Researcher: The target is bacterial 5-hydroxyisourate hydrolase.

Target sequence: MAGISTHVLDTDRGRPAGGVRIDFSMMEDGKWRLVKSVVTNADGRTDKPILAGDEAKVGQYELVFHVTDYLKTRSGTAEADIFIDDPVVRFAIFDAKQHYHVPMLCAPGSFTTYRGS

Starting minibinder: SFEEEEDRLVEQIVRAQARIKELGASALIRALTAELAALLSEISSMPPRAPIREYRGRLREVERLLRAAERAHRRRQ

This is the structural model for those sequences.
């Protein structure tokens, strides 16, 4: 059953990134429509899937990971050392029956995202 | 599930990468750094290049060697 989930890790500190706001949008009629905003828990996950499997459909999707605010509030990071801005990850669902796990690995100077298996 | 175990292994790799940065340069540290990078790249591929149990085993060996290196580092301080 389709659904969208994530896991945010602080690769610089080697730990989950809690308190990261994530904005979830869907493409509708040629425009991005904000569907919801969620915040990662202490394990760097969301308490519920970002999109439940029975709500998923074929289409285009967007996640905005507000990691800059997280990086500023964790101790020991100067704002001037934060190079990346909040990553925008766009992807397509062609099979509404599949699950889409999209981890975000972030640090002040880089990020990595991918589809989990 | 495979996804849950994969996700847990990725977190373990990330933790190990952060730990290894606190150790000095050596042939062992360079080898562990390279193995951690390879594990992350391989496990995050879709589809994965090997069964999850092989990644688990490789990471377990990295952890054993990393813990030994950490003990050696503490003795020098």
């Amino acid at each position: 059953m389709a659904g969208i989930s994530t896991h945010v890790l602080d690769t610089d500190r080697g730990r989950p990134a809690g308190g990261v706001r994530i904005d979830f949008s869907m493409m509708e009629d040629g425009k991005w429509r904000l569907v919801k905003s969620v915040v990662t828990n202490a394990d760097g996950r969301t308490d519920k899937p970002i999109l439940a499997g029975d709500e998923a459909k074929v289409g285009q999707y967007e996640l905005v990971f507000h990691v800059t605010d997280y990086l500023k509030t964790r101790s020991g990071t100067a704002e001037a050392d934060i190079f990346i801005d909040d990553p925008v990850v766009r992807f397509a669902i062609f099979d509404a029956k599949q699950h889409y796990h999209v981890p975000m690995l972030c640090a002040p100077g880089s990020f990595t995202t991918y589809r989990g298996s | 599930s495979f996804e849950e175990e994969e996700d847990r292994l990725v977190e373990q790799i990330v933790r190990a990468q952060a730990r290894i940065k606190e150790l000095g340069a050596s042939a062992l540290i360079r080898a562990l750094t390279a193995e951690l990078a390879a594990l992350l790249s391989e496990i995050s591929s879709m589809p994965p290049r090997a069964p999850i149990r092989e990644y688990r085993g490789r990471l377990r060996e990295v952890e054993r060697l990393l813990r030994a290196a950490e003990r050696a580092h503490r003795r020098r301080q």

All structures and binding outcomes here come from computational prediction, and none is measured.

What does E6Y+R15L do in the binder?

Modeller: Predicted binding is reduced, so the starting design remains the running best. Both positions lie in helix 1. E6 rests against target G116 and S117, at the end of that chain, and hydrogen bonds to S117. Tyrosine still touches S117 but loses the hydrogen bonding, and binder F2 slips off the same serine. L15 sits closer to target G14 than the arginine does, which apparently cannot compensate.

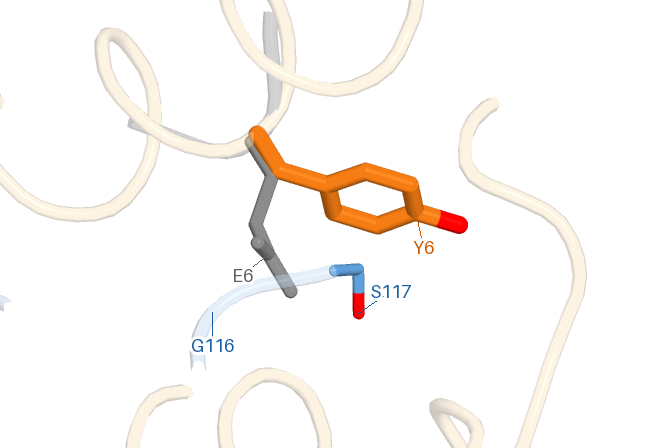
E6Y beside target G116 and S117, with the old side chain in gray, the new one in orange and target residues in blue. Only one of the repeated predictions is pictured each time, with dashes for its possible hydrogen bonds; some don't hold up in repeat predictions, and the text doesn't count them.

Researcher: How does P51H fare?

Modeller: It ranks better and becomes the running best. Neither residue at this helix 3 position makes a lasting contact with the target. Nearby, binder R49 gains a hydrogen bond to the backbone of target S117, while binder P48 stops touching it. Removing a rigid proline may let the start of the helix settle differently.

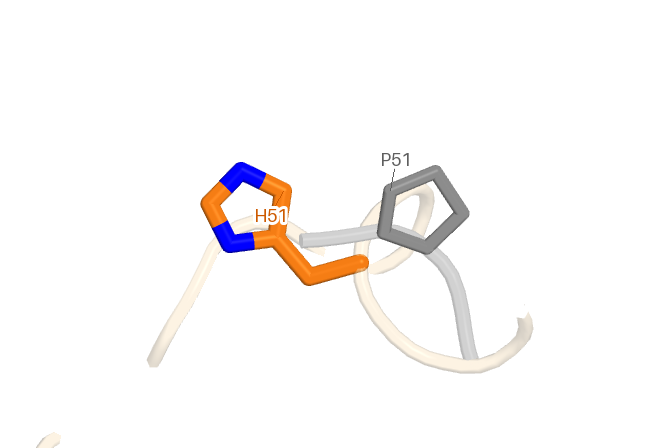
P51H, with no target residue near enough to draw.

Researcher: What about E3N+E6Y+P47H?

Modeller: The modelled interface deteriorates sharply, and the candidate is dropped. In helix 1, E3 hydrogen bonds to target H99 and H101, whereas the shorter, neutral asparagine only grazes H99 and S117. Y6 loses hold of target S117, and H47, in a loop, loses the proline's faint contact there. Binder F2, M46 and R49 also let go of the target's tail. The lost glutamate bonds are a likely cause, though the mutations cannot be separated.

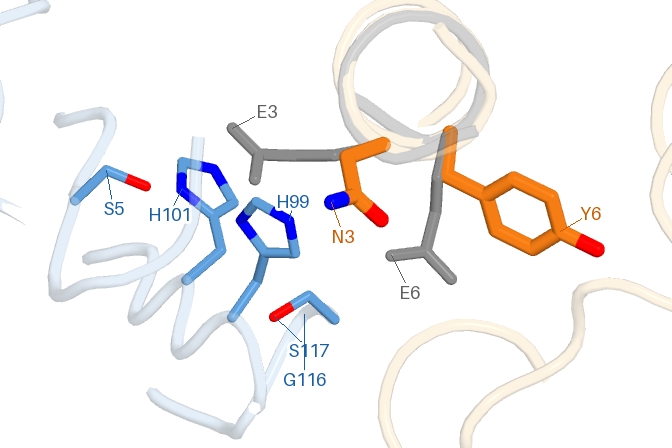
E3N+E6Y with target S5, H99, H101, G116 and S117.

Researcher: And T33N?

Modeller: Predicted binding is essentially unchanged, so T33 stays. Neither threonine nor asparagine engages the target from this spot in helix 2, which fits a neutral exchange of small polar residues.

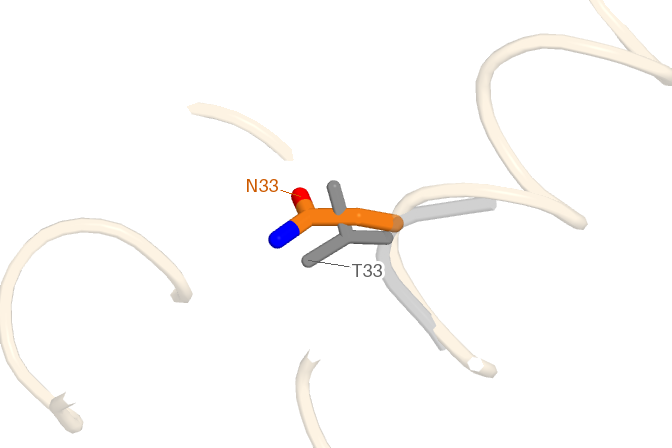
T33N, with no target residue within drawing range.

Researcher: What happens with E6S+R15K+A18M?

Modeller: This helix 1 candidate ranks worse and is set aside. Serine, probably too short to stand in for E6, merely brushes target S117. K15 settles against target G14, M18 reaches target D12 and R13, and binder E3 gains a hydrogen bond to target S5. However, binder K21 loses its salt bridge to D12, D7 its hydrogen bond to target H7, and V14 its contact with G14. The added packing seems not to repay the lost polar interactions.

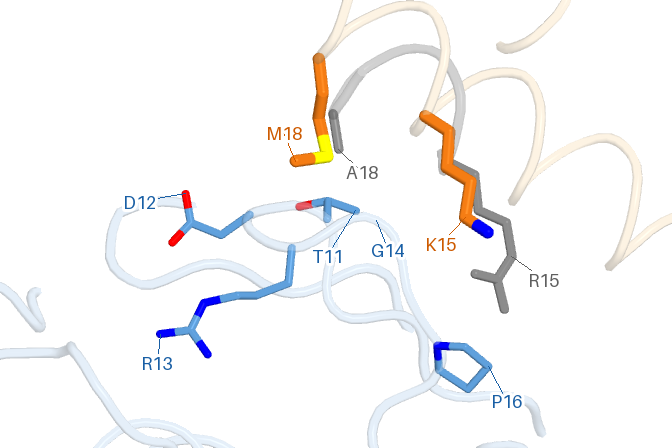
R15K+A18M near target T11, D12, R13, G14 and P16.

Researcher: How about R19E+R49E?

Modeller: Predicted binding is improved, and both mutations join P51H in the running best. The contacts do not explain why. Position 19 in helix 1 stays off the target, and E49 in helix 3 gives up the arginine's hydrogen bond to the target S117 backbone. A more negative binder might suit a site with several arginines, but that is conjecture.

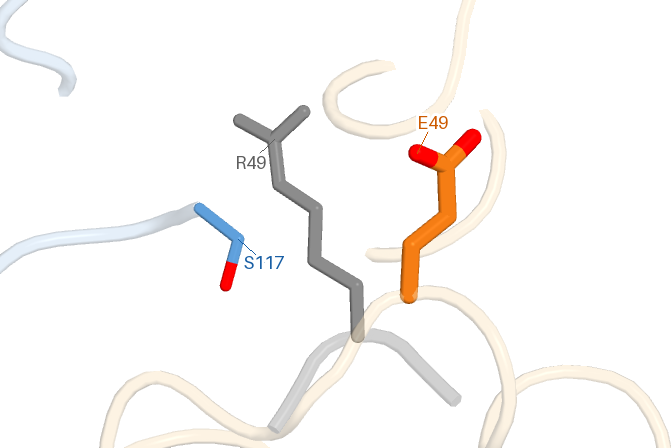
R49E near target S117.

Researcher: What comes of R15K+E63R+A68E?

Modeller: It ranks about level with the running best and is not adopted. Lysine keeps the positive charge at binder position 15 and skims target G14 just as arginine does. Positions 63 and 68, in helix 3, have no stable target partner before or after.

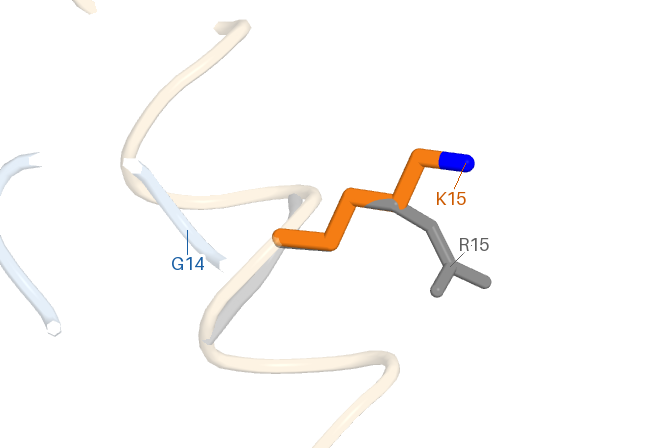
Binder R15K near target G14.

Researcher: And Q12E+I29F?

Modeller: Predicted binding is reduced, so neither is kept. Position 12 in helix 1 and position 29 in helix 2 make no persistent target contact in either form, leaving the loss unexplained by contacts.

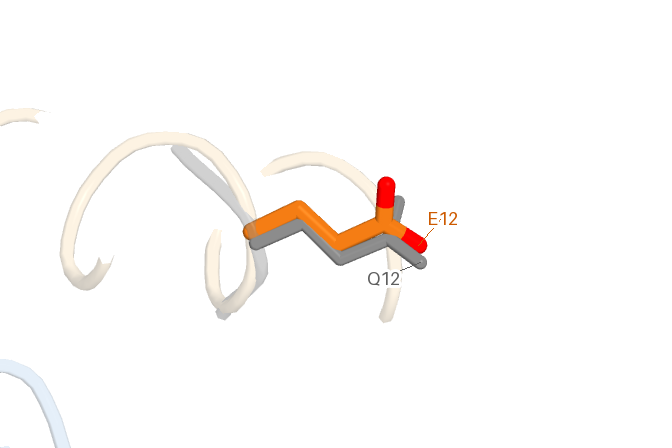
Q12E, with no target residue close enough to show.

Researcher: What does R15F+L40F do?

Modeller: It ranks far worse and is discarded. Both rings actually touch more of the target: F15 lies against target L9, G14, R15 and P16, and F40, in helix 2, adds target T112 and Y114 to the leucine's contact with L105. Binder H51 also gains a hydrogen bond to target S117. Yet binder F2, D7 and V10 lose their packing against target S117, R45 and L105, respectively. The extra bulk may push helix 1 out of its seat.

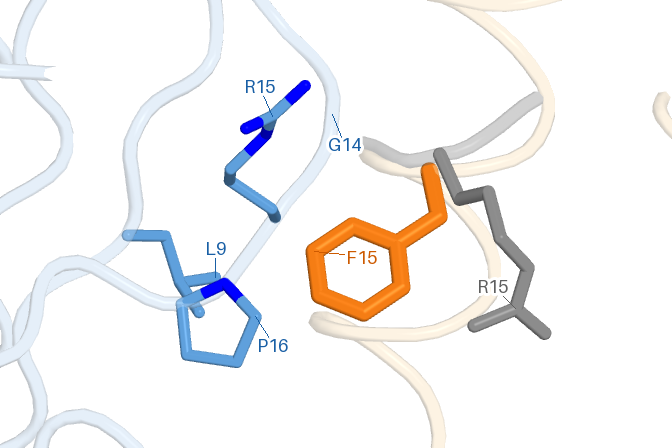
Binder R15F with target L9, G14, R15 and P16.

Researcher: How does F2I+D7L fare?

Modeller: Predicted binding is greatly reduced, and the running best stands. The candidate cannot be placed reliably on the target, so its contacts are unknown. In the running best's helix 1, F2 leans on target S117, while D7 hydrogen bonds to target H7 and H101 and forms a salt bridge with R45. Leucine can supply neither kind of bond, a plausible cause, though F2I may contribute.

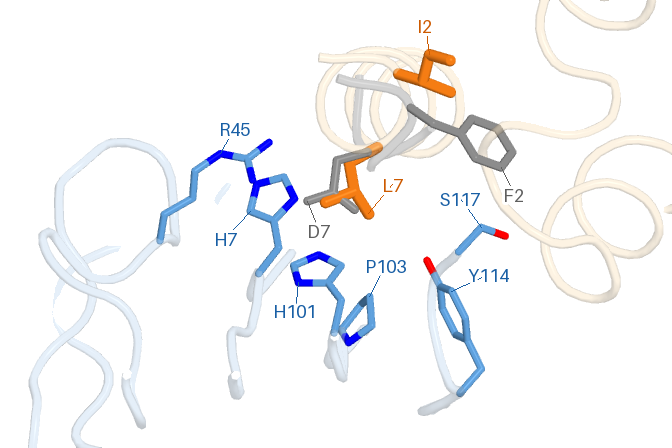
F2I+D7L laid onto the earlier design's pose, with target H7, R45, H101, P103, Y114 and S117.

Researcher: What about I29F alone?

Modeller: It ranks worse, so I29 stays. Neither side chain holds a contact with the target, and the interface offers no explanation. The result does show that I29F is unfavorable in this background even without Q12E.

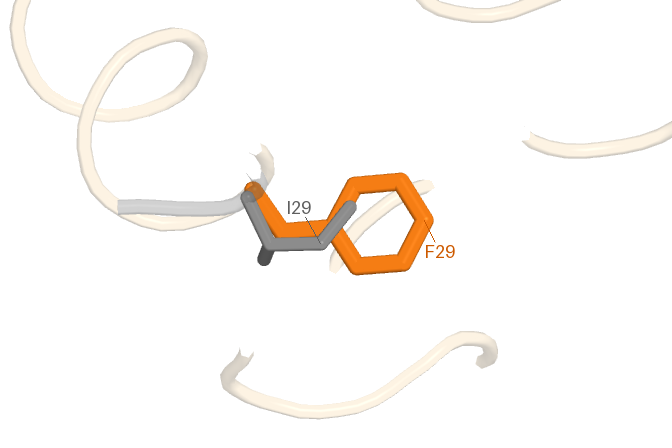
I29F, with no target residue near enough to appear.

Researcher: And D7W+E11V+S44K?

Modeller: The modelled interface deteriorates severely, and nothing is carried forward. No dependable binding pose emerges. The mutations remove D7's bonds to the target's histidines and R45, replace E11 where it lies against target L9 and P16, and put a long lysine where the small S44 of helix 2 meets target Y114. Both candidates lacking D7 lose a clear pose, suggesting that this polar pocket favors a small acid, although neither isolates that mutation.

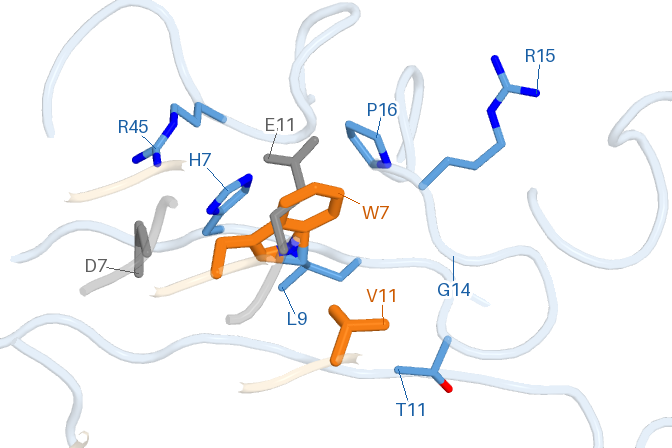
D7W+E11V with target H7, L9, T11, G14, R15, P16 and R45.

Researcher: What happens with E6N+R15L?

Modeller: Predicted binding is reduced by a wide margin, leaving the running best in place. N6 loses the hydrogen bonding to target S117 and only grazes G116, while L15 remains at the fringe of target G14. Binder F2 comes off S117 and E11 off target P16, although E3 gains a hydrogen bond to target H101. As with serine, polarity alone seems insufficient at position 6, where glutamate's reach and charge may both matter.

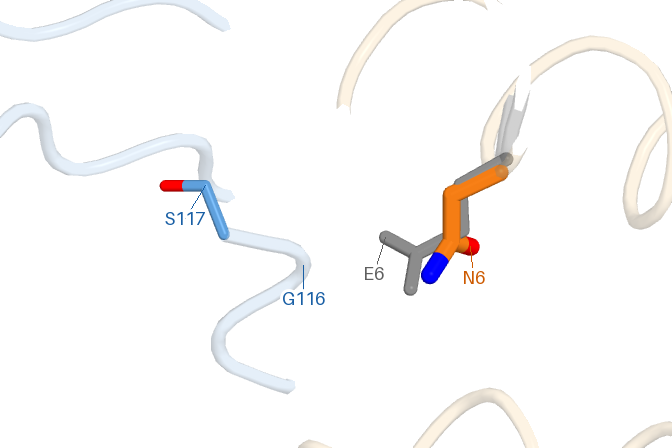
E6N beside target G116 and S117.

Researcher: How about I29F+E42R+Y55L?

Modeller: The modelled interface improves, and all three enter the running best. F29 now brushes target T11 and D12, while positions 42 in helix 2 and 55 in helix 3 remain off the target. Helix 1 adjusts: F2 trades packing for a backbone hydrogen bond to target S117, E3 bonds to target S5, and E6 rests against target G116. Meanwhile D7 loses its hydrogen bond to target H7, and V14 leaves target L105. Since I29F alone ranks worse, its companions presumably either outweigh it or change how it fits.

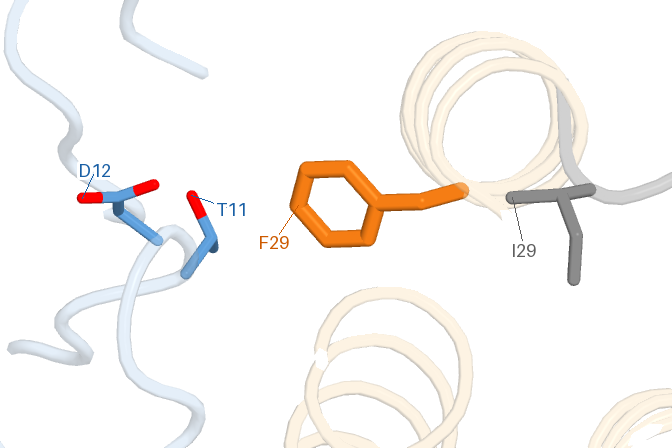
I29F near target T11 and D12, with the old binder laid onto the new pose.

Researcher: What does R15S+H51M do?

Modeller: Predicted binding is about unchanged, and the pair is not kept. Serine skims target G14 as the arginine does. M51 swaps histidine's packing against target S117 for glancing contact with target R115, G116 and S117. Binder F2's backbone bond and E6's contact with G116 disappear at no clear cost, so they may be dispensable.

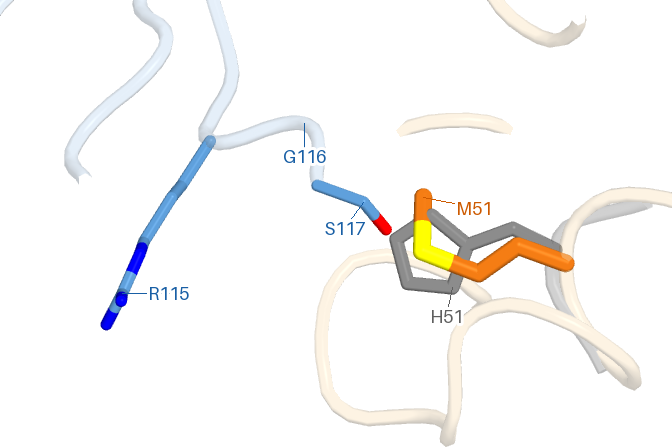
H51M near target R115, G116 and S117.

Researcher: And E11Q+V14L?

Modeller: It ranks much the same, so the running best holds. Q11 lies against target L9 and P16 as glutamate does, suggesting that shape matters more than charge there. L14 keeps target T11 and exchanges G14 for L9 and L105. Binder R15 hydrogen bonds to the backbone of target R13, which binder A18 now touches. But binder R15 also nears the like-charged target R15, and binder K21 loses its bond to the target D12 backbone. The gains and losses may cancel.

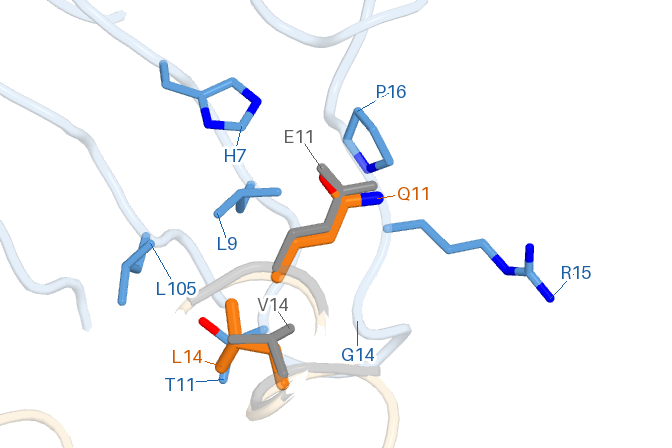
E11Q+V14L with target H7, L9, T11, G14, R15, P16 and L105.

Researcher: Which design is best overall?

Modeller: The one carrying R19E+I29F+E42R+R49E+P51H+Y55L. It ranks far better than the start, and its interface is predicted with confidence.

Final sequence: SFEEEEDRLVEQIVRAQAEIKELGASALFRALTAELAALLSRISSMPPEAHIRELRGRLREVERLLRAAERAHRRRQ

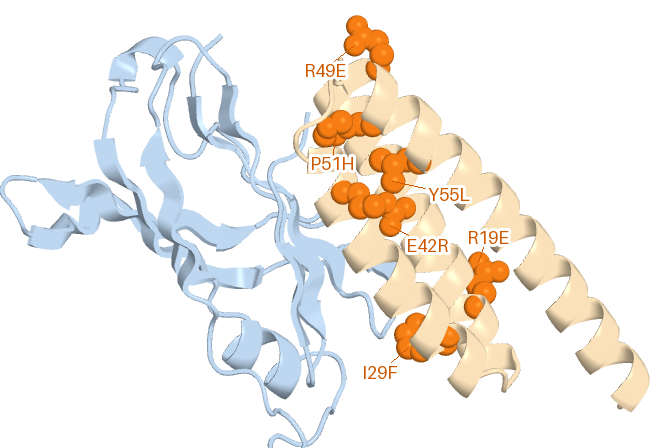
The whole final complex, with the target in pale blue, the binder in pale orange and side chains that differ from the start as orange spheres.

Researcher: What does this target want from a binder?

Modeller: The predictions favor an acidic patch on helix 1: E3 for target S5, H99 and H101, E6 for target G116 and S117, and D7 for the pocket of target H7, R45 and H101. Further along, they favor moderately sized side chains for packing, with V10 against target L105, glutamate or glutamine at 11 against target L9 and P16, and valine or leucine at 14 against target T11. K21 supplies a positive charge for target D12. From helix 2, A37 and L40 meet target T112 and Y114, and from helix 3, P48 and H51 meet target S117.

They disfavor candidates that replace E6 or D7, or put aromatic rings at both 15 and 40, although those mutations always come in combinations. Binder position 15 tolerates lysine or serine. The predicted gains come from mutations at the edge of the interface or outside it, with the acidic patch left intact.